Designing an antibody Fv against Alba 2

The target is the DNA/RNA-binding protein Alba 2 from Saccharolobus solfataricus: MTEKLNEIVVRKTKNVEDHVLDVIVLFNQGIDEVILKGTGREISKAVDVYNSLKDRLGDGVQLVNVQTGSEVRDRRRISYILLRLKRVY

The starting design, numbered sequentially along each chain, is: VH: QVQLVQSGAEVKKPGSSVKVSCKASGGSSNISTVSWVRQAPGQGLEYLGWIALSIDKTKYNEKFKGRVTITADKSTSTAYMELSSLRSEDTAVYYCAREELVNYYDFDFREYWGQGTMVTVSS VL: DVVMTQSPLSLPVTLGQPASISCRSSQSLDPERALEFLYWFQQRPGQSPRRLIYKGTNRDSGVPDRFSGSGSGTDFTLKISRVEAEDVGVYYCMQQHGFLRTFGQGTKLEIK

Predicted structure:
Amino acid sequence: MTEKLNEIVVRKTKNVEDHVLDVIVLFNQGIDEVILKGTGREISKAVDVYNSLKDRLGDGVQLVNVQTGSEVRDRRRISYILLRLKRVY
Amino acid sequence: QVQLVQSGAEVKKPGSSVKVSCKASGGSSNISTVSWVRQAPGQGLEYLGWIALSIDKTKYNEKFKGRVTITADKSTSTAYMELSSLRSEDTAVYYCAREELVNYYDFDFREYWGQGTMVTVSS
Amino acid sequence: DVVMTQSPLSLPVTLGQPASISCRSSQSLDPERALEFLYWFQQRPGQSPRRLIYKGTNRDSGVPDRFSGSGSGTDFTLKISRVEAEDVGVYYCMQQHGFLRTFGQGTKLEIK
């Protein structure tokens, strides 16, 4: 039910920039590993969020791990991606 | 300049609840976190928890888990802290602190503190 | 949980002289970058706290350059190169390890 503190679920209703800022807020709180989760159509947006973070932080952010999978929601199989990001100073 | 204004002092009986507000004024942004800290008379600082407003995430100090609720109303730039089941040792000044993003490209944050709210718990 | 221990708890200092406040964490805040999780706060008499140093070494807005933070592993230090009368107050270290935040006990700085 409750999302993990270090996980950001990419929303259809928020743009890429807003998600970038969400990640930065968590980094600023000392949460140096953040997971971006994209489901279904939001998988592409999740990658866009990472690319934008990388463009701005360069070597200051590292893509540590990428996981793919699927889950059943309302009798439907929905694909997802998990992008595990690490803040590097 | 941003200022944080907290609600006024409160005197409460043991077993009751208190809700302290913390309103940002002076052009604050919505990209922020709000923390709550208390200080008993003559004592040091103790975190209660924080909320990250843009993502509606909260973290509570386990000492207060189940008694503290931190919320925010983004439309009024106001954060709230509610402490339930009050006891005499909860007598303290309660501070809010707000951290706001002020430079997007350097990810620079500025921190502001409220004036504090005295909560006295006595029978 | 991480316990932050400050020393000294009381620090009388002569005006114009340096002051040094130590802070120790009960466990490492990070394997390599522990200092990035350490913060310093000042509370002047009768006032709200304010952040002095964030992420170990960065002075907050309006903080004079006579304040500096350093440290590694579990040992951290706040230095004031030349104490001024306005520096009277209580200083707290704080850590943000693992989503938790804890303060040290405070160090009361006074002019003797």

Nothing here is measured; all structures and effects on binding are computed predictions.

Make a call on VH T33Y/K57N/Y104D: keep, cut, or indifferent? Cut; predicted binding is far worse. In the starting design, VH T33 hydrogen-bonds to and rests against target Q29, VH K57 bonds to the backbone of target K4 and E7 while lying against L5, and VH Y104 covers target L21. The variant cannot be placed reliably, so its contacts are unknown. Crowding at 33, shorter reach at 57 and a charge beside a leucine are all plausible causes, but none is isolated.

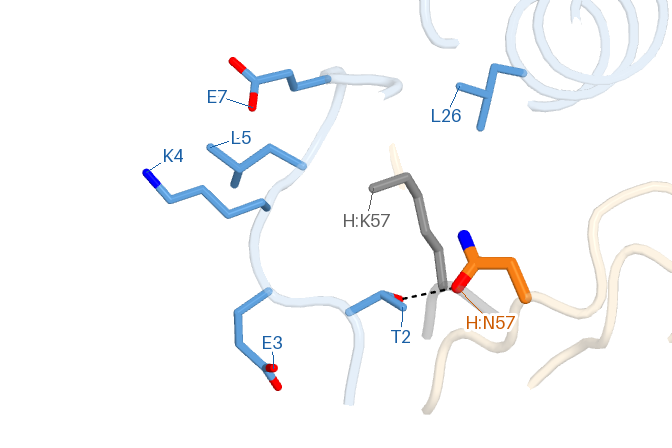
VH K57N near target K4, L5 and E7, with the old side chain gray, the new one orange and target residues blue. In every panel, a dashed line is a polar contact in that particular model; a bond that most other predictions lack is treated as absent in the text.

Good or bad for binding: VH D106N with VL E32R? Good, by prediction, and this becomes the best design so far. Neither position, in CDR-H3 and CDR-L1 respectively, has a lasting target contact before or after, so contacts do not explain the gain. The pair removes negative charge and adds positive charge, which might alter loop conformation or longer-range electrostatics.

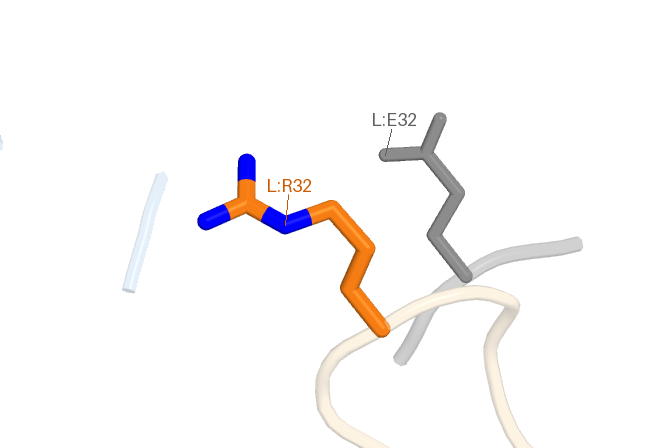
VL E32R, with no target residue near enough to be drawn.

Judge the VL F37R/Q96N/G98N variant: does predicted binding drop? No, it climbs slightly, and all three mutations are carried forward. In CDR-L1, F37 only grazes target D32, whereas R37 forms a salt bridge with it, lies against target G30 and hydrogen-bonds to the G30 backbone. In CDR-L3, N96 keeps the bond to the target N28 backbone but stops touching Q29, and N98 retains the glycine's backbone bond to target G30. Elsewhere, CDR-H3 gains packing on target I24 and R56, while VH T33 leaves target Q29. The arginine looks well matched to its acidic neighbour, but the credit belongs to the set.

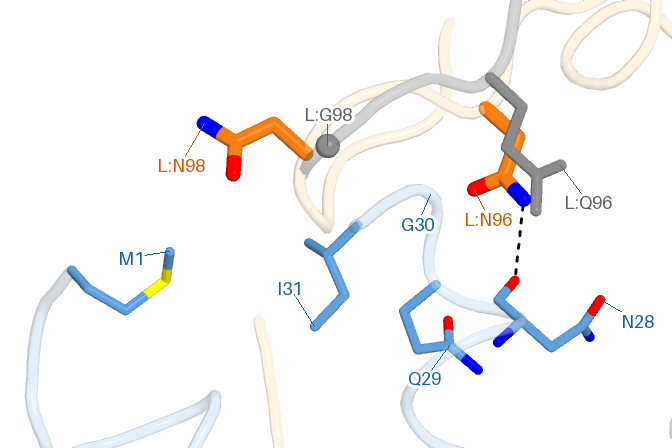
VL Q96N/G98N beside target N28, Q29 and G30.

Is VH I55V/F107L with VL N96Q expected to keep, gain or lose binding? It is likely to lose a little, so it is set aside. VH V55 still touches target D22, and VL Q96 regains contact with target Q29. In CDR-H3, F107 spans target I24, F27, L57 and R87, but leucine reaches only I24 and L57. Poorer coverage of this largely hydrophobic patch may explain the loss, though the mutations are not separated.

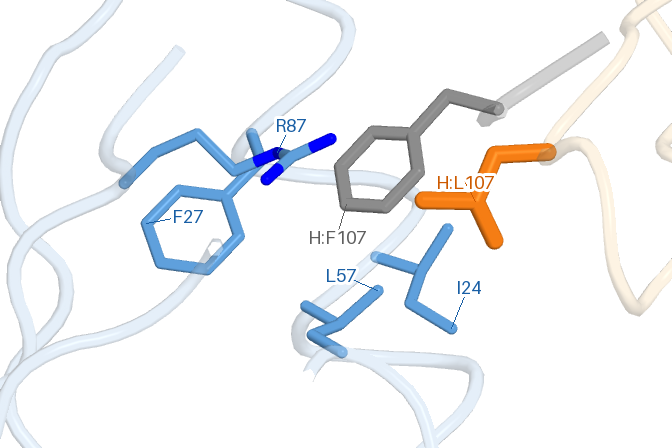
VH F107L among target I24, F27, L57 and R87.

Does the VH S32V variant bind more tightly than the best design so far? No, it is predicted to bind about as tightly, and serine stays. Neither side chain at this CDR-H1 position engages the target consistently. Nearby changes may offset each other: VH I31 picks up target V25, for example, while VH S54 loses its hydrogen bond to target D22.

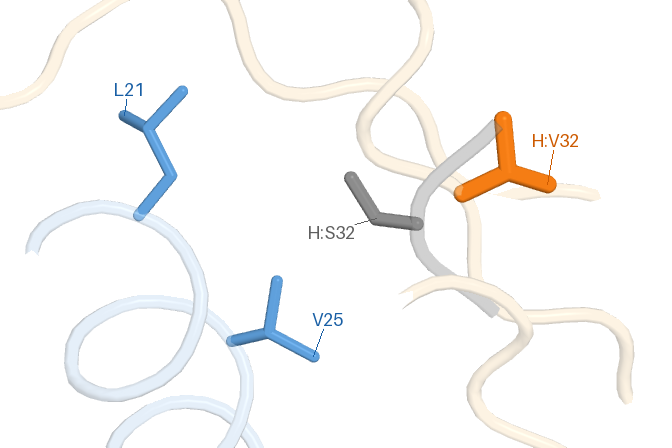
VH S32V with target L21 and V25.

Does predicted binding get worse or better with VH K57R? Most likely neither, so lysine remains. This CDR-H2 lysine bonds to the backbone of target K4 and E7 and lies along L5 and L26. Arginine bonds to the backbone of target L5 and E7 and keeps the L5 packing. Either long, positive side chain seems able to supply hydrogen bonds to this stretch of backbone.

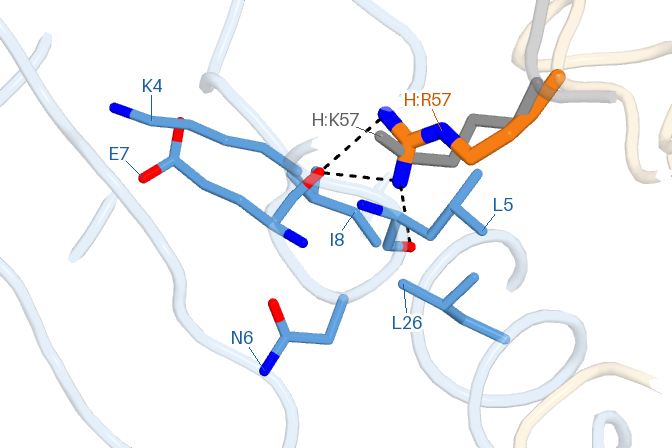
VH K57R alongside target K4, L5, E7 and L26.

Keep, cut, or indifferent: what is the call on VH A52F? Keep; predicted binding improves, giving a new best design so far. The CDR-H2 alanine scarcely reaches target V25, while phenylalanine lies against both D22 and V25 on the target helix. Its neighbours engage further too: VH S54 adds a hydrogen bond to target K14, and VH I55 meets target I8 and L26, although VH K57 gives up L26. The ring probably fills space that the methyl group leaves empty.

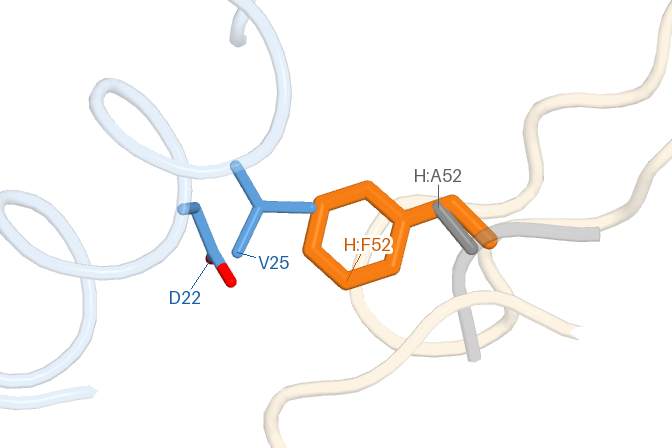
VH A52F beside target D22 and V25.

Is VL F99W good or bad for binding? Bad, in the prediction, and it is dropped. In CDR-L3, F99 nestles among target L5, N6, Q29 and I31 and shares a backbone hydrogen bond with Q29. Tryptophan reaches target E3 but loses both the packing and the bond at Q29, and VH I55 comes away from target I8 and D22. The larger ring may not fit without displacing its own backbone and disturbing the wider interface.

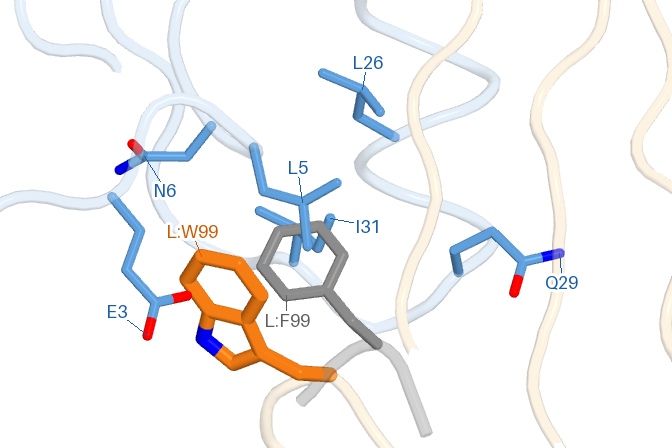
VL F99W among target E3, L5, N6, Q29 and I31.

Judge VH F107L with VL N96Q/F99W: does modelled binding drop? Yes, it drops, and none of the mutations is kept. The binder shifts on the target. VH L107 now touches only target I24, and VL W99 only target I31, where each phenylalanine covers a broad patch. VL Q96 bonds to the backbone of target Q29 instead of N28. Since VL F99W is unfavorable alone, this variant says little about what the other mutations cost.

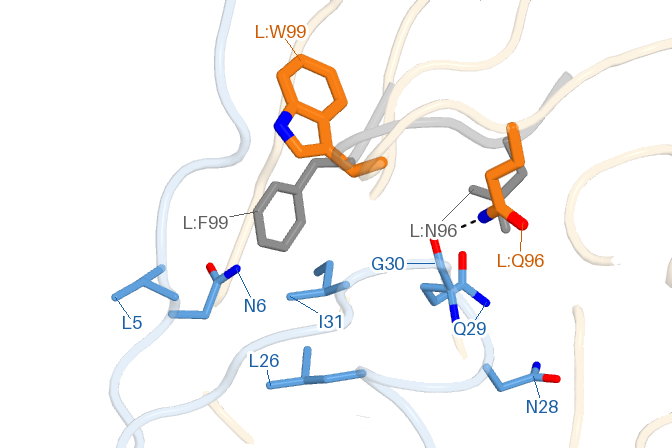
VL N96Q/F99W near target L5, N28, Q29 and I31.

Should we expect VL Y39N to keep, gain or lose binding? It is likely to keep it, and with no gain the tyrosine stays. This CDR-L1 residue merely brushes target N28, and asparagine makes no persistent contact, so there is probably little to lose. Other contacts shuffle without net effect, including loss of the bond from VL R101 to the target N28 backbone.

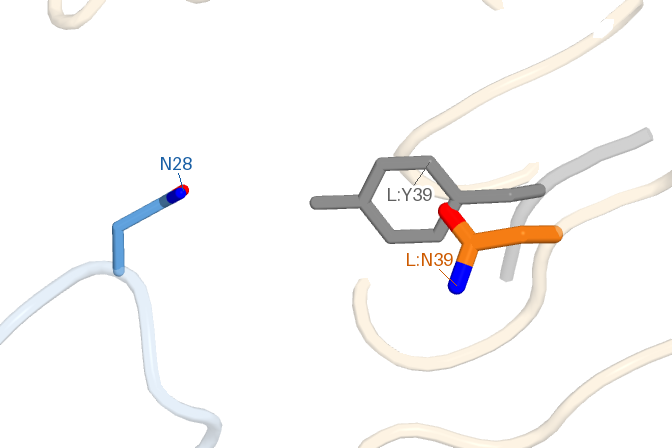
VL Y39N near target N28.

Does VL R33I bind more tightly than the best design so far? No, computed binding is about the same, and the mutation is not adopted. The CDR-L1 arginine rests on target Y89 and bonds to its backbone. Isoleucine keeps the packing, while neighbouring VL R32 takes over the bond, which may compensate. The salt bridge from VL R37 to target D32 and the bond from VL R101 to target N28 also disappear at no evident cost.

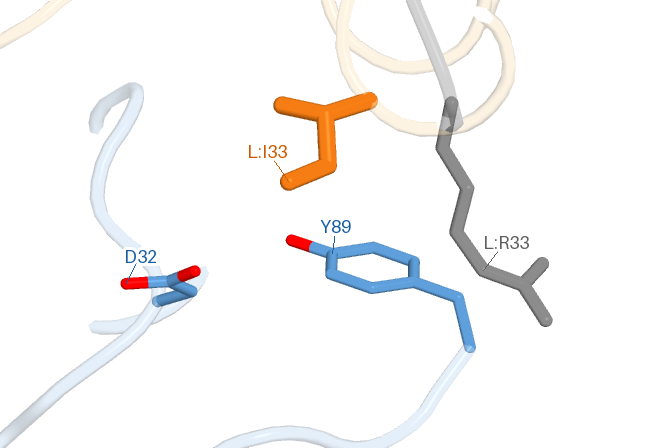
VL R33I with target D32 and Y89.

Can you tell whether predicted binding gets worse or better with VH E99D? Most likely neither, so glutamate is retained. At the base of CDR-H3, E99 hydrogen-bonds to target N28, and the shorter aspartate bonds to both N28 and Q29. VH T33 also returns to target Q29, but VH K57 loses target L5 and E7. Both acids appear to suit these amide side chains, and the added bond brings no net benefit.

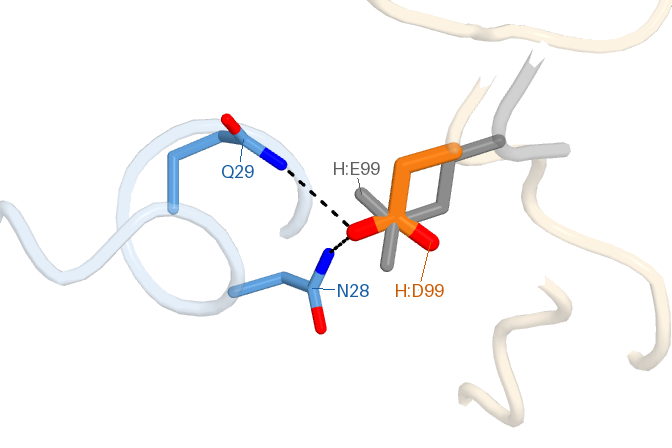
VH E99D beside target N28 and Q29.

Make a call on VL R101Y: keep, cut, or indifferent? Cut; predicted binding worsens sharply. The CDR-L3 arginine bonds to the target N28 backbone, while tyrosine bonds to target Q29. Losing the N28 bond is unlikely to be the whole reason, since VL Y39N and VL R33I lose it harmlessly. Here CDR-H2 also changes, with VH S54 losing its backbone bond to target K14 and VH I55 leaving target I8 and L26. The rigid ring, or the missing charge, may alter how the whole Fv sits.

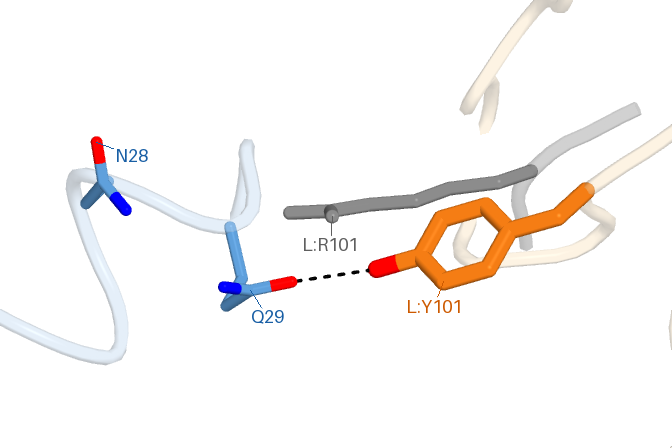
VL R101Y next to target N28 and Q29.

Good or bad for binding: VH F52R/F107Y? Very bad, by prediction, and both are discarded. VH R52 touches target V25 and L26 but leaves D22, forming no salt bridge with it despite the opposite charge. VH Y107 keeps target I24 and L57 and gains packing and a hydrogen bond at R56, but loses F27 and R87. Both mutations put polar groups where a plain ring packs well, a plausible cause, although the blame cannot be divided.

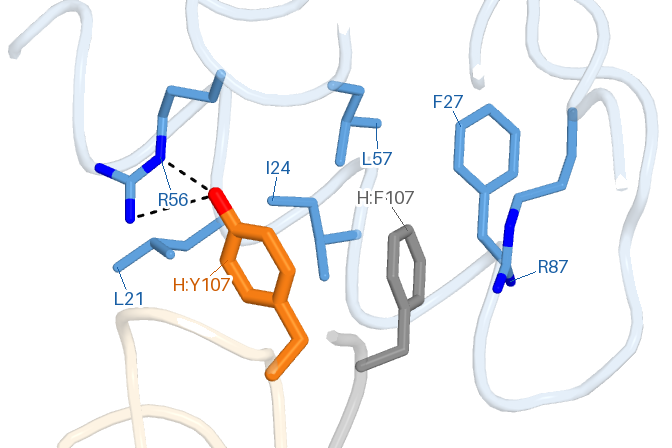
VH F107Y among target I24, F27, R56, L57 and R87.

Judge the VL R37H variant: does predicted binding drop? Yes, it drops, so arginine stays. Histidine still lies against target G30 but loses the hydrogen bond to its backbone and the salt bridge to target D32. Being shorter and mostly uncharged, it probably cannot stand in for arginine. Because VL R33I loses the salt bridge without penalty, the G30 bond or the accompanying loss of heavy-chain packing may matter more.

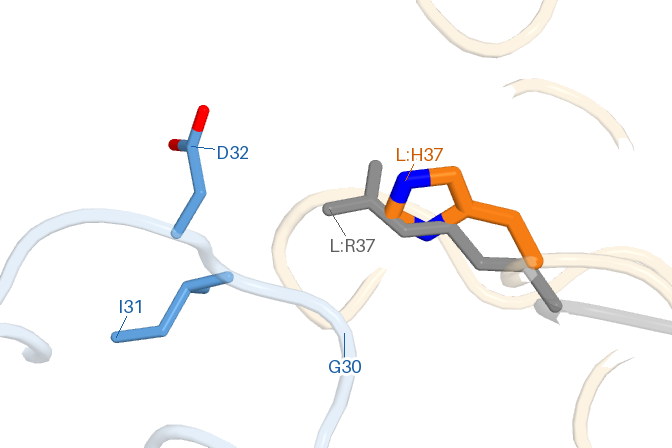
VL R37H beside target G30, I31 and D32.

The best design overall carries VH A52F/D106N and VL E32R/F37R/Q96N/G98N, has a confidently modelled interface, and is predicted to bind far better than the start: VH: QVQLVQSGAEVKKPGSSVKVSCKASGGSSNISTVSWVRQAPGQGLEYLGWIFLSIDKTKYNEKFKGRVTITADKSTSTAYMELSSLRSEDTAVYYCAREELVNYYNFDFREYWGQGTMVTVSS VL: DVVMTQSPLSLPVTLGQPASISCRSSQSLDPRRALERLYWFQQRPGQSPRRLIYKGTNRDSGVPDRFSGSGSGTDFTLKISRVEAEDVGVYYCMQNHNFLRTFGQGTKLEIK

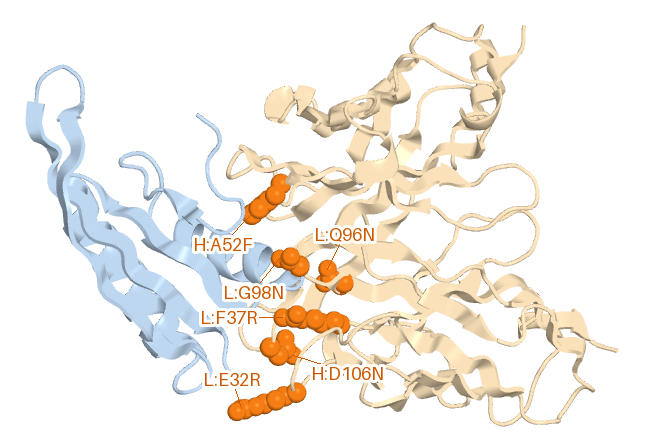
The final complex, with the target pale blue, the binder pale orange and side chains that differ from the start as orange spheres.

The predictions favor a binder that covers the target helix from L21 to Q29, and the surfaces beside it, with well-fitted nonpolar rings. Phenylalanine is preferred at VH 52 against target D22 and V25, and at VL 99 against target L5, N6, Q29 and I31. It also appears best at VH 107 against target I24, F27, L57 and R87, though its replacements come only in combinations. VH Y104 and F109 extend this packing, without being tested individually.

Around the rings, the predictions favor long, positive hydrogen-bond donors that reach the target backbone: arginine at VL 37 by target G30 and D32, arginine at VL 101 by target N28, and lysine or arginine at VH 57 by target E7. VH D106N and VL E32R help as a pair, while VH 32, VH 99, VL 33 and VL 39 tolerate the mutations tried. The predictions argue against tryptophan at VL 99, tyrosine at VL 101, histidine at VL 37, and the combinations VH F52R/F107Y and VH T33Y/K57N/Y104D. They also give no reason to chase extra hydrogen bonds to target Q29 at the expense of packing elsewhere.